Mutating a minibinder against a DUF192 domain-containing protein

The surface covered by this binder, on a DUF192 domain-containing protein from Halobiforma, consisted mostly of loops. A tyrosine flanked by basic residues lay at one end, acidic residues in the middle, and a patch of strand and loop around a histidine at the other end.

Target sequence: MRRRLVLASTGSIVLTSLSGCLSSVRGFFRDDEIDGHESGEIEVVVEGESIDFTADRFQAENAEDSSVYFHFHEGHEPWFMERKRVTFAEAIDLLPHFAYENADGNHVVTFDGTTYDERDGGTTIRFEINGEAVDPTERKLYDGDELFLEIATED

Starting binder, 81 residues: SEEEEDIDNYYEINAEIGKAFKLVKFDTEDTRRRAGNLLDELAEEAELILNPGRKQKLQERIAKARRKLAKAEAAARRRAQ

Structure prediction before any mutation:
Amino acid sequence: MRRRLVLASTGSIVLTSLSGCLSSVRGFFRDDEIDGHESGEIEVVVEGESIDFTADRFQAENAEDSSVYFHFHEGHEPWFMERKRVTFAEAIDLLPHFAYENADGNHVVTFDGTTYDERDGGTTIRFEINGEAVDPTERKLYDGDELFLEIATED
Amino acid sequence: SEEEEDIDNYYEINAEIGKAFKLVKFDTEDTRRRAGNLLDELAEEAELILNPGRKQKLQERIAKARRKLAKAEAAARRRAQ
């Protein structure tokens, strides 16, 4: 069976077909490879409510949709990134109960089956790292980063 | 190395299985269809894993996700009747 191109399932990163050996196709993953782990802080606020990531439903030990790449474990509050450096968008897409998509340059976040689309009037989706607005599809995460995602809707 | 690549592939496939579980849980016609397509592709990719233990682990997780998907599809058909 031919190896599948990994597209869009982890955010905006596009992988192209192999033109050489398999290592060349996966060079993107090797370029993003990290030894050991990195960690930092995160706050996600959805319609005014801060998400408690220490809750069992978000913890790697309990969530079938958790990933080694970006996760919470042992009831700790910090996020942990292992094996592959991810962008903020990819990290959100890797969290249990969350999904991220970029639709024609607009942020779309799904949480617990509810989809929040920046294109909808009254919906605001804001990504900040260390207090500064970022493009989550381009900003890679590093040790100590303080992540902030706010999803707000107007009545 | 070949072993490092196999481990990398294992973790990539495993992360995608997690996404499939998530799509099943979101439980719309679209996300169920996307989960099914994704699981079919992941089953093919898992066959290429060299380490037997890692391969078996992925195949078991894929099978579990497929069972949850089938259950969600059956429930959706009942609601449509």

The binder's first helix spanned this surface. Its Y11, E12 and A15 met target Y69, its F21 and K22 lay against target E64 and D65, and its F26 rested on target H97. All structures and effects on binding described here were computed, not measured in a laboratory. Each candidate was made from the parent, the best design up to that point.

Candidate 1. The predicted verdict on F21N was strongly detrimental. In the parent, this first-helix phenylalanine lay against target E64, whereas the mutant could not be placed reliably on the target. Asparagine is smaller, polar and less suited to a helix, so it may have cost both packing and helix stability.

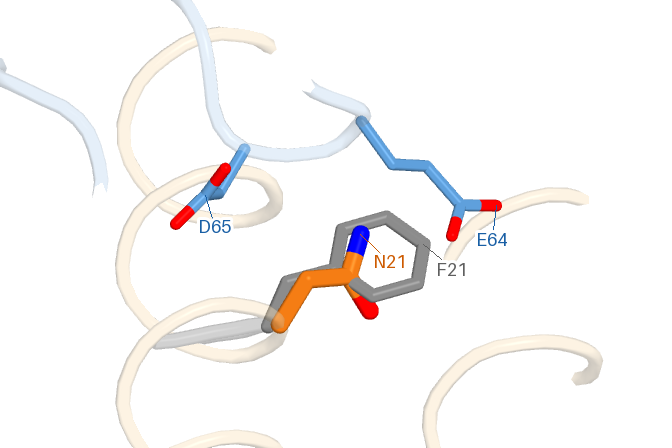
F21N near target E64 and D65, with the old side chain in gray, the new one in orange and target residues in blue. Each close-up shows one of several predicted models, with close polar atoms joined by dashes; the description keeps to bonds found in a majority of the models.

Candidate 2. With I7M/F21L, the complex was expected to form far less readily. Binder I7 had only grazed target R83, while binder F21 had covered target E64, and no dependable arrangement emerged after the change. Leucine may have been a poor substitute for a flat ring, although I7M could have shared the blame.

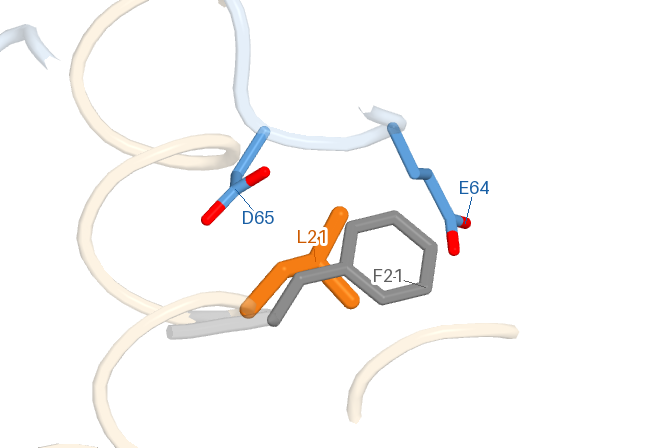
F21L beside target E64 and D65.

Candidate 3. Predicted binding after E5K/K68L was on par with that of the parent, which was kept. Binder position 5 made no lasting contact in either form. On the third helix, K68L removed a salt bridge to target E64, but the binder shifted and its R61 formed one with the same glutamate, perhaps compensating.

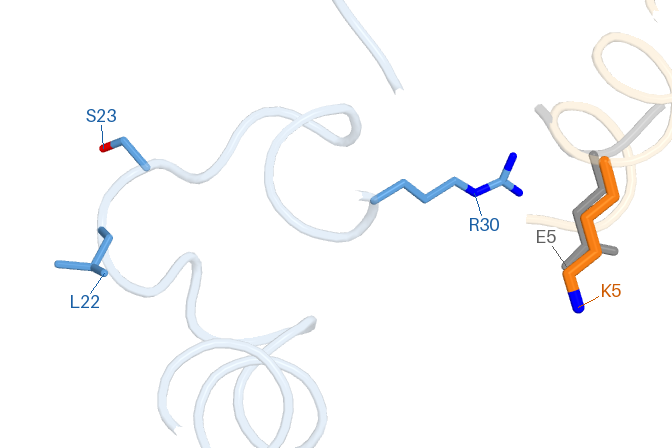
E5K with target L22, S23 and R30.

Candidate 4. Y11M/E44M was computed to be highly detrimental. Binder Y11 had nestled against target V68, Y69 and R83, while E44, on the second helix, had no regular partner. The mutant had no convincing fit. Loss of the broad aromatic ring seemed the likelier cause, though neither mutation was tested alone.

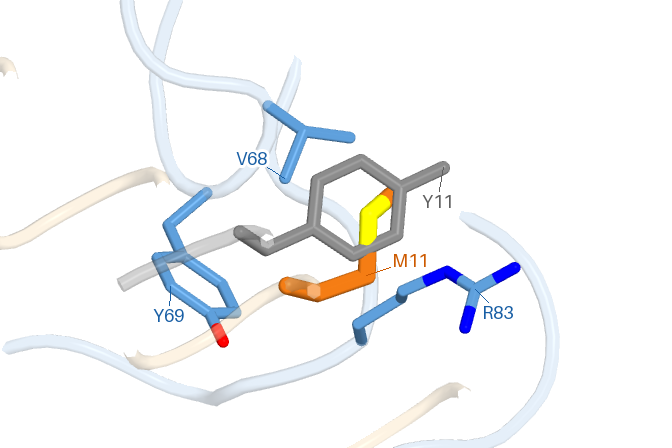
Y11M among target V68, Y69 and R83.

Candidate 5. After E16N, the complex was predicted to form about as readily as before. The binder moved, but neither glutamate nor asparagine at this first-helix position held a steady contact, so there was apparently little to gain or lose. The mutation was not carried forward.

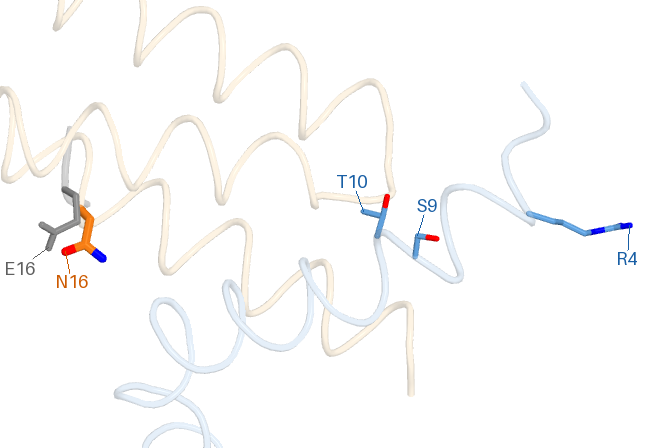
E16N with target R4, S9 and T10.

Candidate 6. Modelled binding after F26Y was far worse than the parent's. Binder F26 had rested on target H97, A99, T110 and G113, and tyrosine kept only T110. In the shifted complex, binder K25 gained a hydrogen bond to target H97, but binder E4 approached the like-charged target E33. The added hydroxyl may have been hard to accommodate, since burying a polar group without a partner is costly.

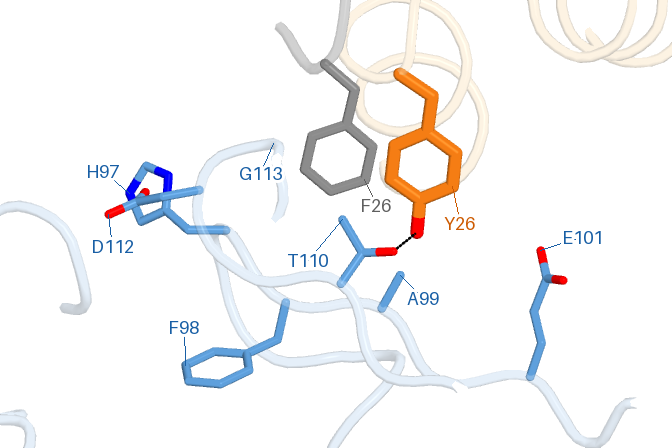
F26Y with target H97, A99, T110, G113 and their neighbours.

Candidate 7. For K22I, the prediction was a large loss of binding. Binder K22 had lain along target D65 and F98 and hydrogen-bonded to the backbone of target D93, L95 and F98. Isoleucine has neither lysine's reach nor its charged tip for engaging backbone carbonyls, which probably explains why the mutant found no reliable position.

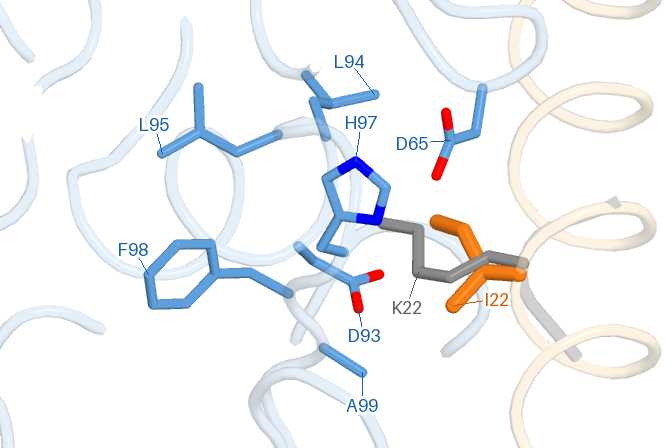
K22I laid onto the parent's pose, with target residues including D65, D93, L95 and F98.

Candidate 8. With E12M/E16T, the complex was expected to form much less readily. Binder E12 had touched target F29 and Y69, hydrogen-bonded to Y69 and formed a salt bridge with target K84, while binder E16 had no steady partner. The mutant's placement was uncertain. A long nonpolar methionine may have suited this partly polar site poorly, or the branched threonine may have weakened the helix.

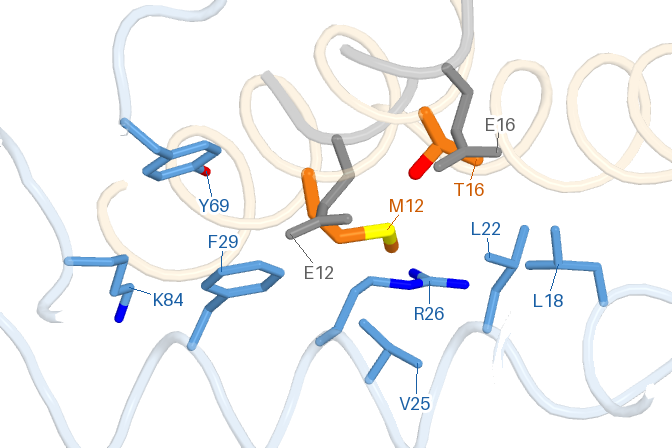
E12M/E16T with target residues including R26, F29, Y69 and K84.

Candidate 9. Predicted binding after E12P fell far below the parent's. Binder E12 had engaged target Y69 through a backbone hydrogen bond as well as its side chain, and no trustworthy complex was obtained with proline. Lacking an amide hydrogen, proline interrupts helical hydrogen bonding and probably distorted this stretch of the first helix.

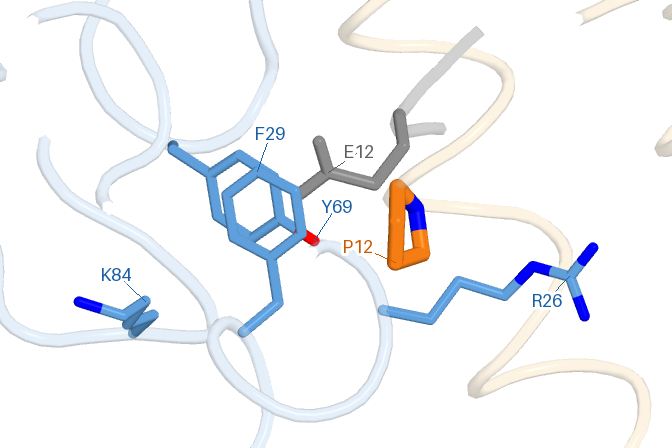
E12P near target R26, F29, Y69 and K84.

Candidate 10. The computed verdict on F26R was detrimental, leaving the starting design as parent. Where phenylalanine had covered the patch around target H97 and A99, arginine only brushed target E101, T110 and T115. The binder shifted, its E16 and E45 gaining salt bridges to target R26 and its E12 leaving target F29. The new charge pairs apparently did not repay the lost ring packing.

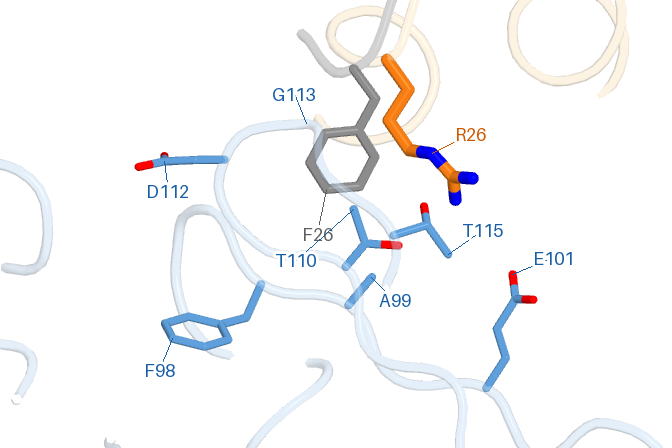
F26R with target residues including A99, E101, T110 and T115.

Candidate 11. With A15S/F26W, the complex was predicted to form more readily, and this candidate became the parent. Binder S15 kept alanine's contact with target Y69 and added a hydrogen bond to target S67. Binder W26 retained phenylalanine's partners and also reached target F98. As the binder resettled, its K64 stopped packing against target E64 and its K68 lost the salt bridge there. The small hydrogen-bonding side chain, the broader ring or both could have supplied the gain.

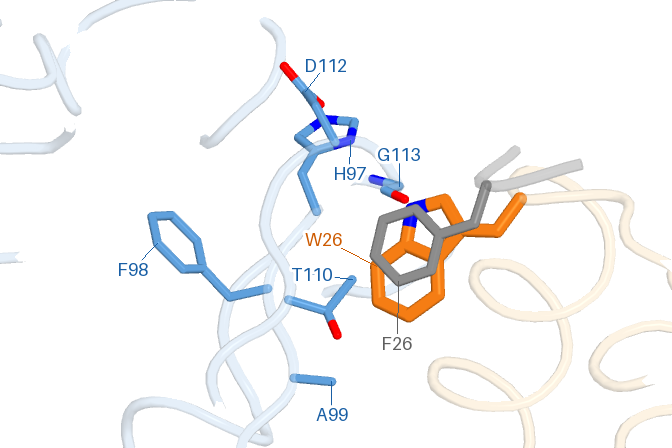
F26W with target H97, F98, A99, T110, D112 and G113.

Candidate 12. Modelled binding after Y11F/S15I was much poorer than that of the new parent. Binder Y11 had leaned on target V68, Y69 and R83, and binder S15 had bonded to target S67. The mutant, lacking both hydroxyls, had no well-defined placement. Isoleucine may have crowded a site that accepted alanine and serine, but a cost from Y11F could not be excluded.

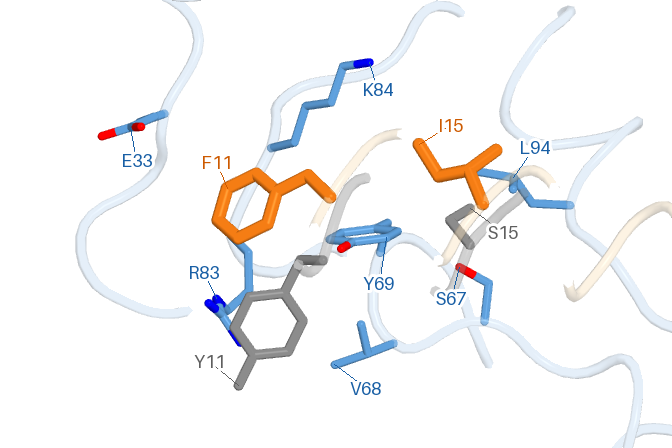
Y11F/S15I with target residues including S67, V68, Y69 and R83.

Candidate 13. E12Q/G18D was predicted to be severely detrimental. Glutamine removed the charge that binder E12 had paired with target K84. Binder G18 had just skimmed target E64 and D65, so aspartate would have brought bulk and negative charge up to an acidic loop. That was a plausible cause, but the mutations came together and gave no reliable structure to inspect.

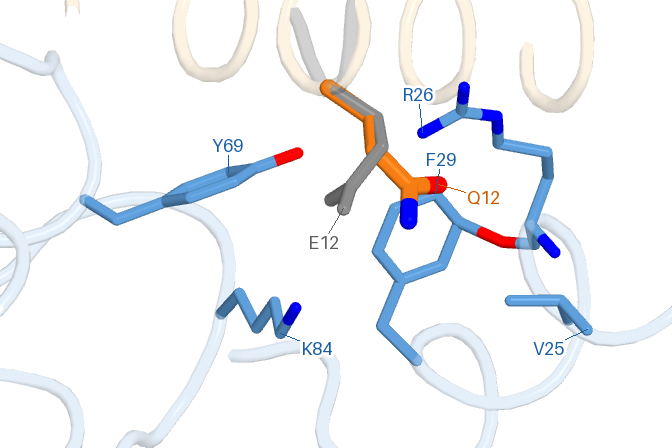
E12Q laid onto the parent's pose, with target residues including F29, Y69 and K84.

Candidate 14. After K25E, the complex was expected to form more readily, and the mutation was carried forward. Lysine at this first-helix position had made only glancing contact with target H97, whereas glutamate hydrogen-bonded to it as the binder shifted. Histidine can donate a hydrogen bond to a carboxylate, and this seemingly outweighed repulsion from nearby target D65 and D112.

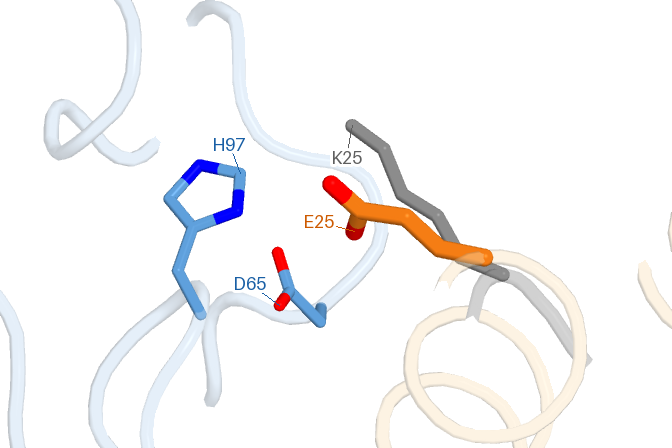
K25E beside target D65 and H97.

Candidate 15. Predicted binding after R34M was worse than the parent's, so arginine stayed. From the second helix, binder R34 had formed a salt bridge with target E101. Methionine instead lay against target G11 and I13, and binder K22 picked up contact with target F98. This packing appeared to be worth less than the charge pair.

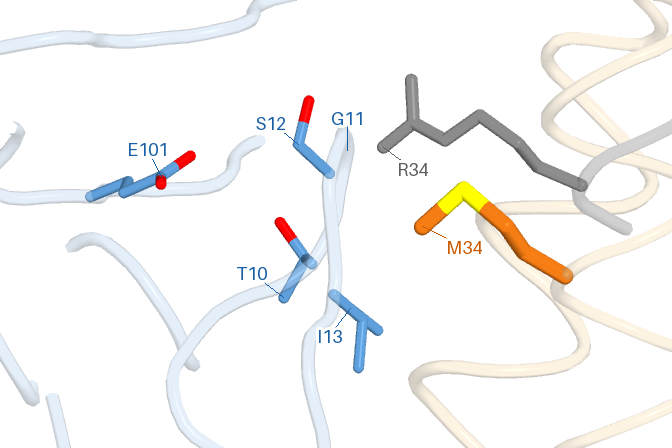
R34M with target residues including G11, I13 and E101.

Candidate 16. The computed verdict on E12A/N14H was inconsequential, and the parent was retained. Binder A12 kept the backbone hydrogen bond to target Y69 but lost glutamate's side-chain contacts with target Y69 and K84. Binder position 14 had no steady contact before or after. Unless N14H or the accompanying shift compensated, the glutamate side chain was dispensable, suggesting that the earlier losses involving position 12 arose from the incoming residues or their companion mutations.

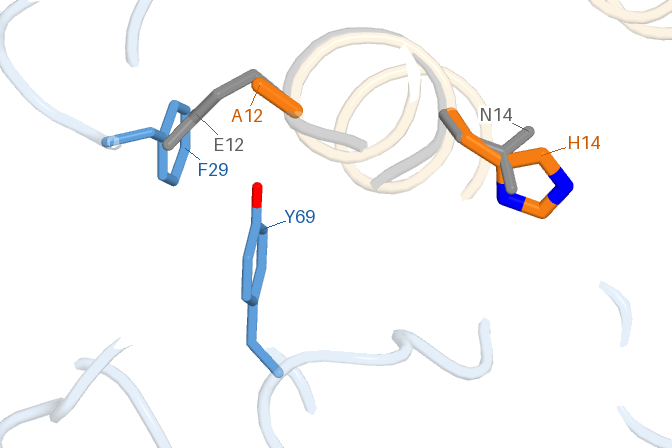
E12A/N14H near target F29 and Y69, with the parent laid onto the new pose.

The best design overall was candidate 14, carrying A15S/K25E/F26W. It had a confidently modelled interface and was predicted to bind far better than the starting design.

Final binder: SEEEEDIDNYYEINSEIGKAFKLVEWDTEDTRRRAGNLLDELAEEAELILNPGRKQKLQERIAKARRKLAKAEAAARRRAQ

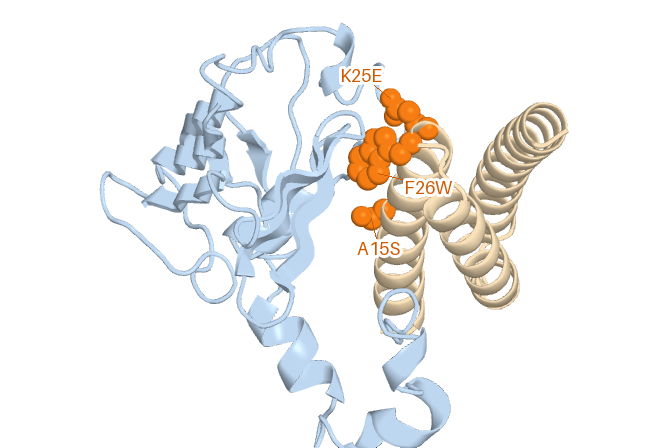
The whole final complex, with the target in pale blue, the binder in pale orange and the side chains of A15S/K25E/F26W as orange spheres.

Against this target, the predictions favored an interface carried by the binder's first helix. Near target Y69, they favored tyrosine at binder position 11, an intact helical backbone at 12 and a small residue such as serine at 15. Farther along, they favored phenylalanine at 21 against target E64, lysine at 22 to reach the target's backbone, and glutamate at 25 with a broad, largely nonpolar ring at 26 around target H97. Arginine at 34 was preferred opposite target E101. The best design also paired binder D8 with target R83, binder K19 with target D93, and binder R61 and K64 with target E64, though these positions were never varied.

The predictions argued against proline at binder position 12, asparagine at 21, isoleucine at 22, tyrosine or arginine at 26 and methionine at 34. Less certainly, because the evidence came from paired mutations, they also argued against replacing Y11, placing leucine at 21, adding bulk at 15 or putting an acid at 18 beside the target's acidic loop.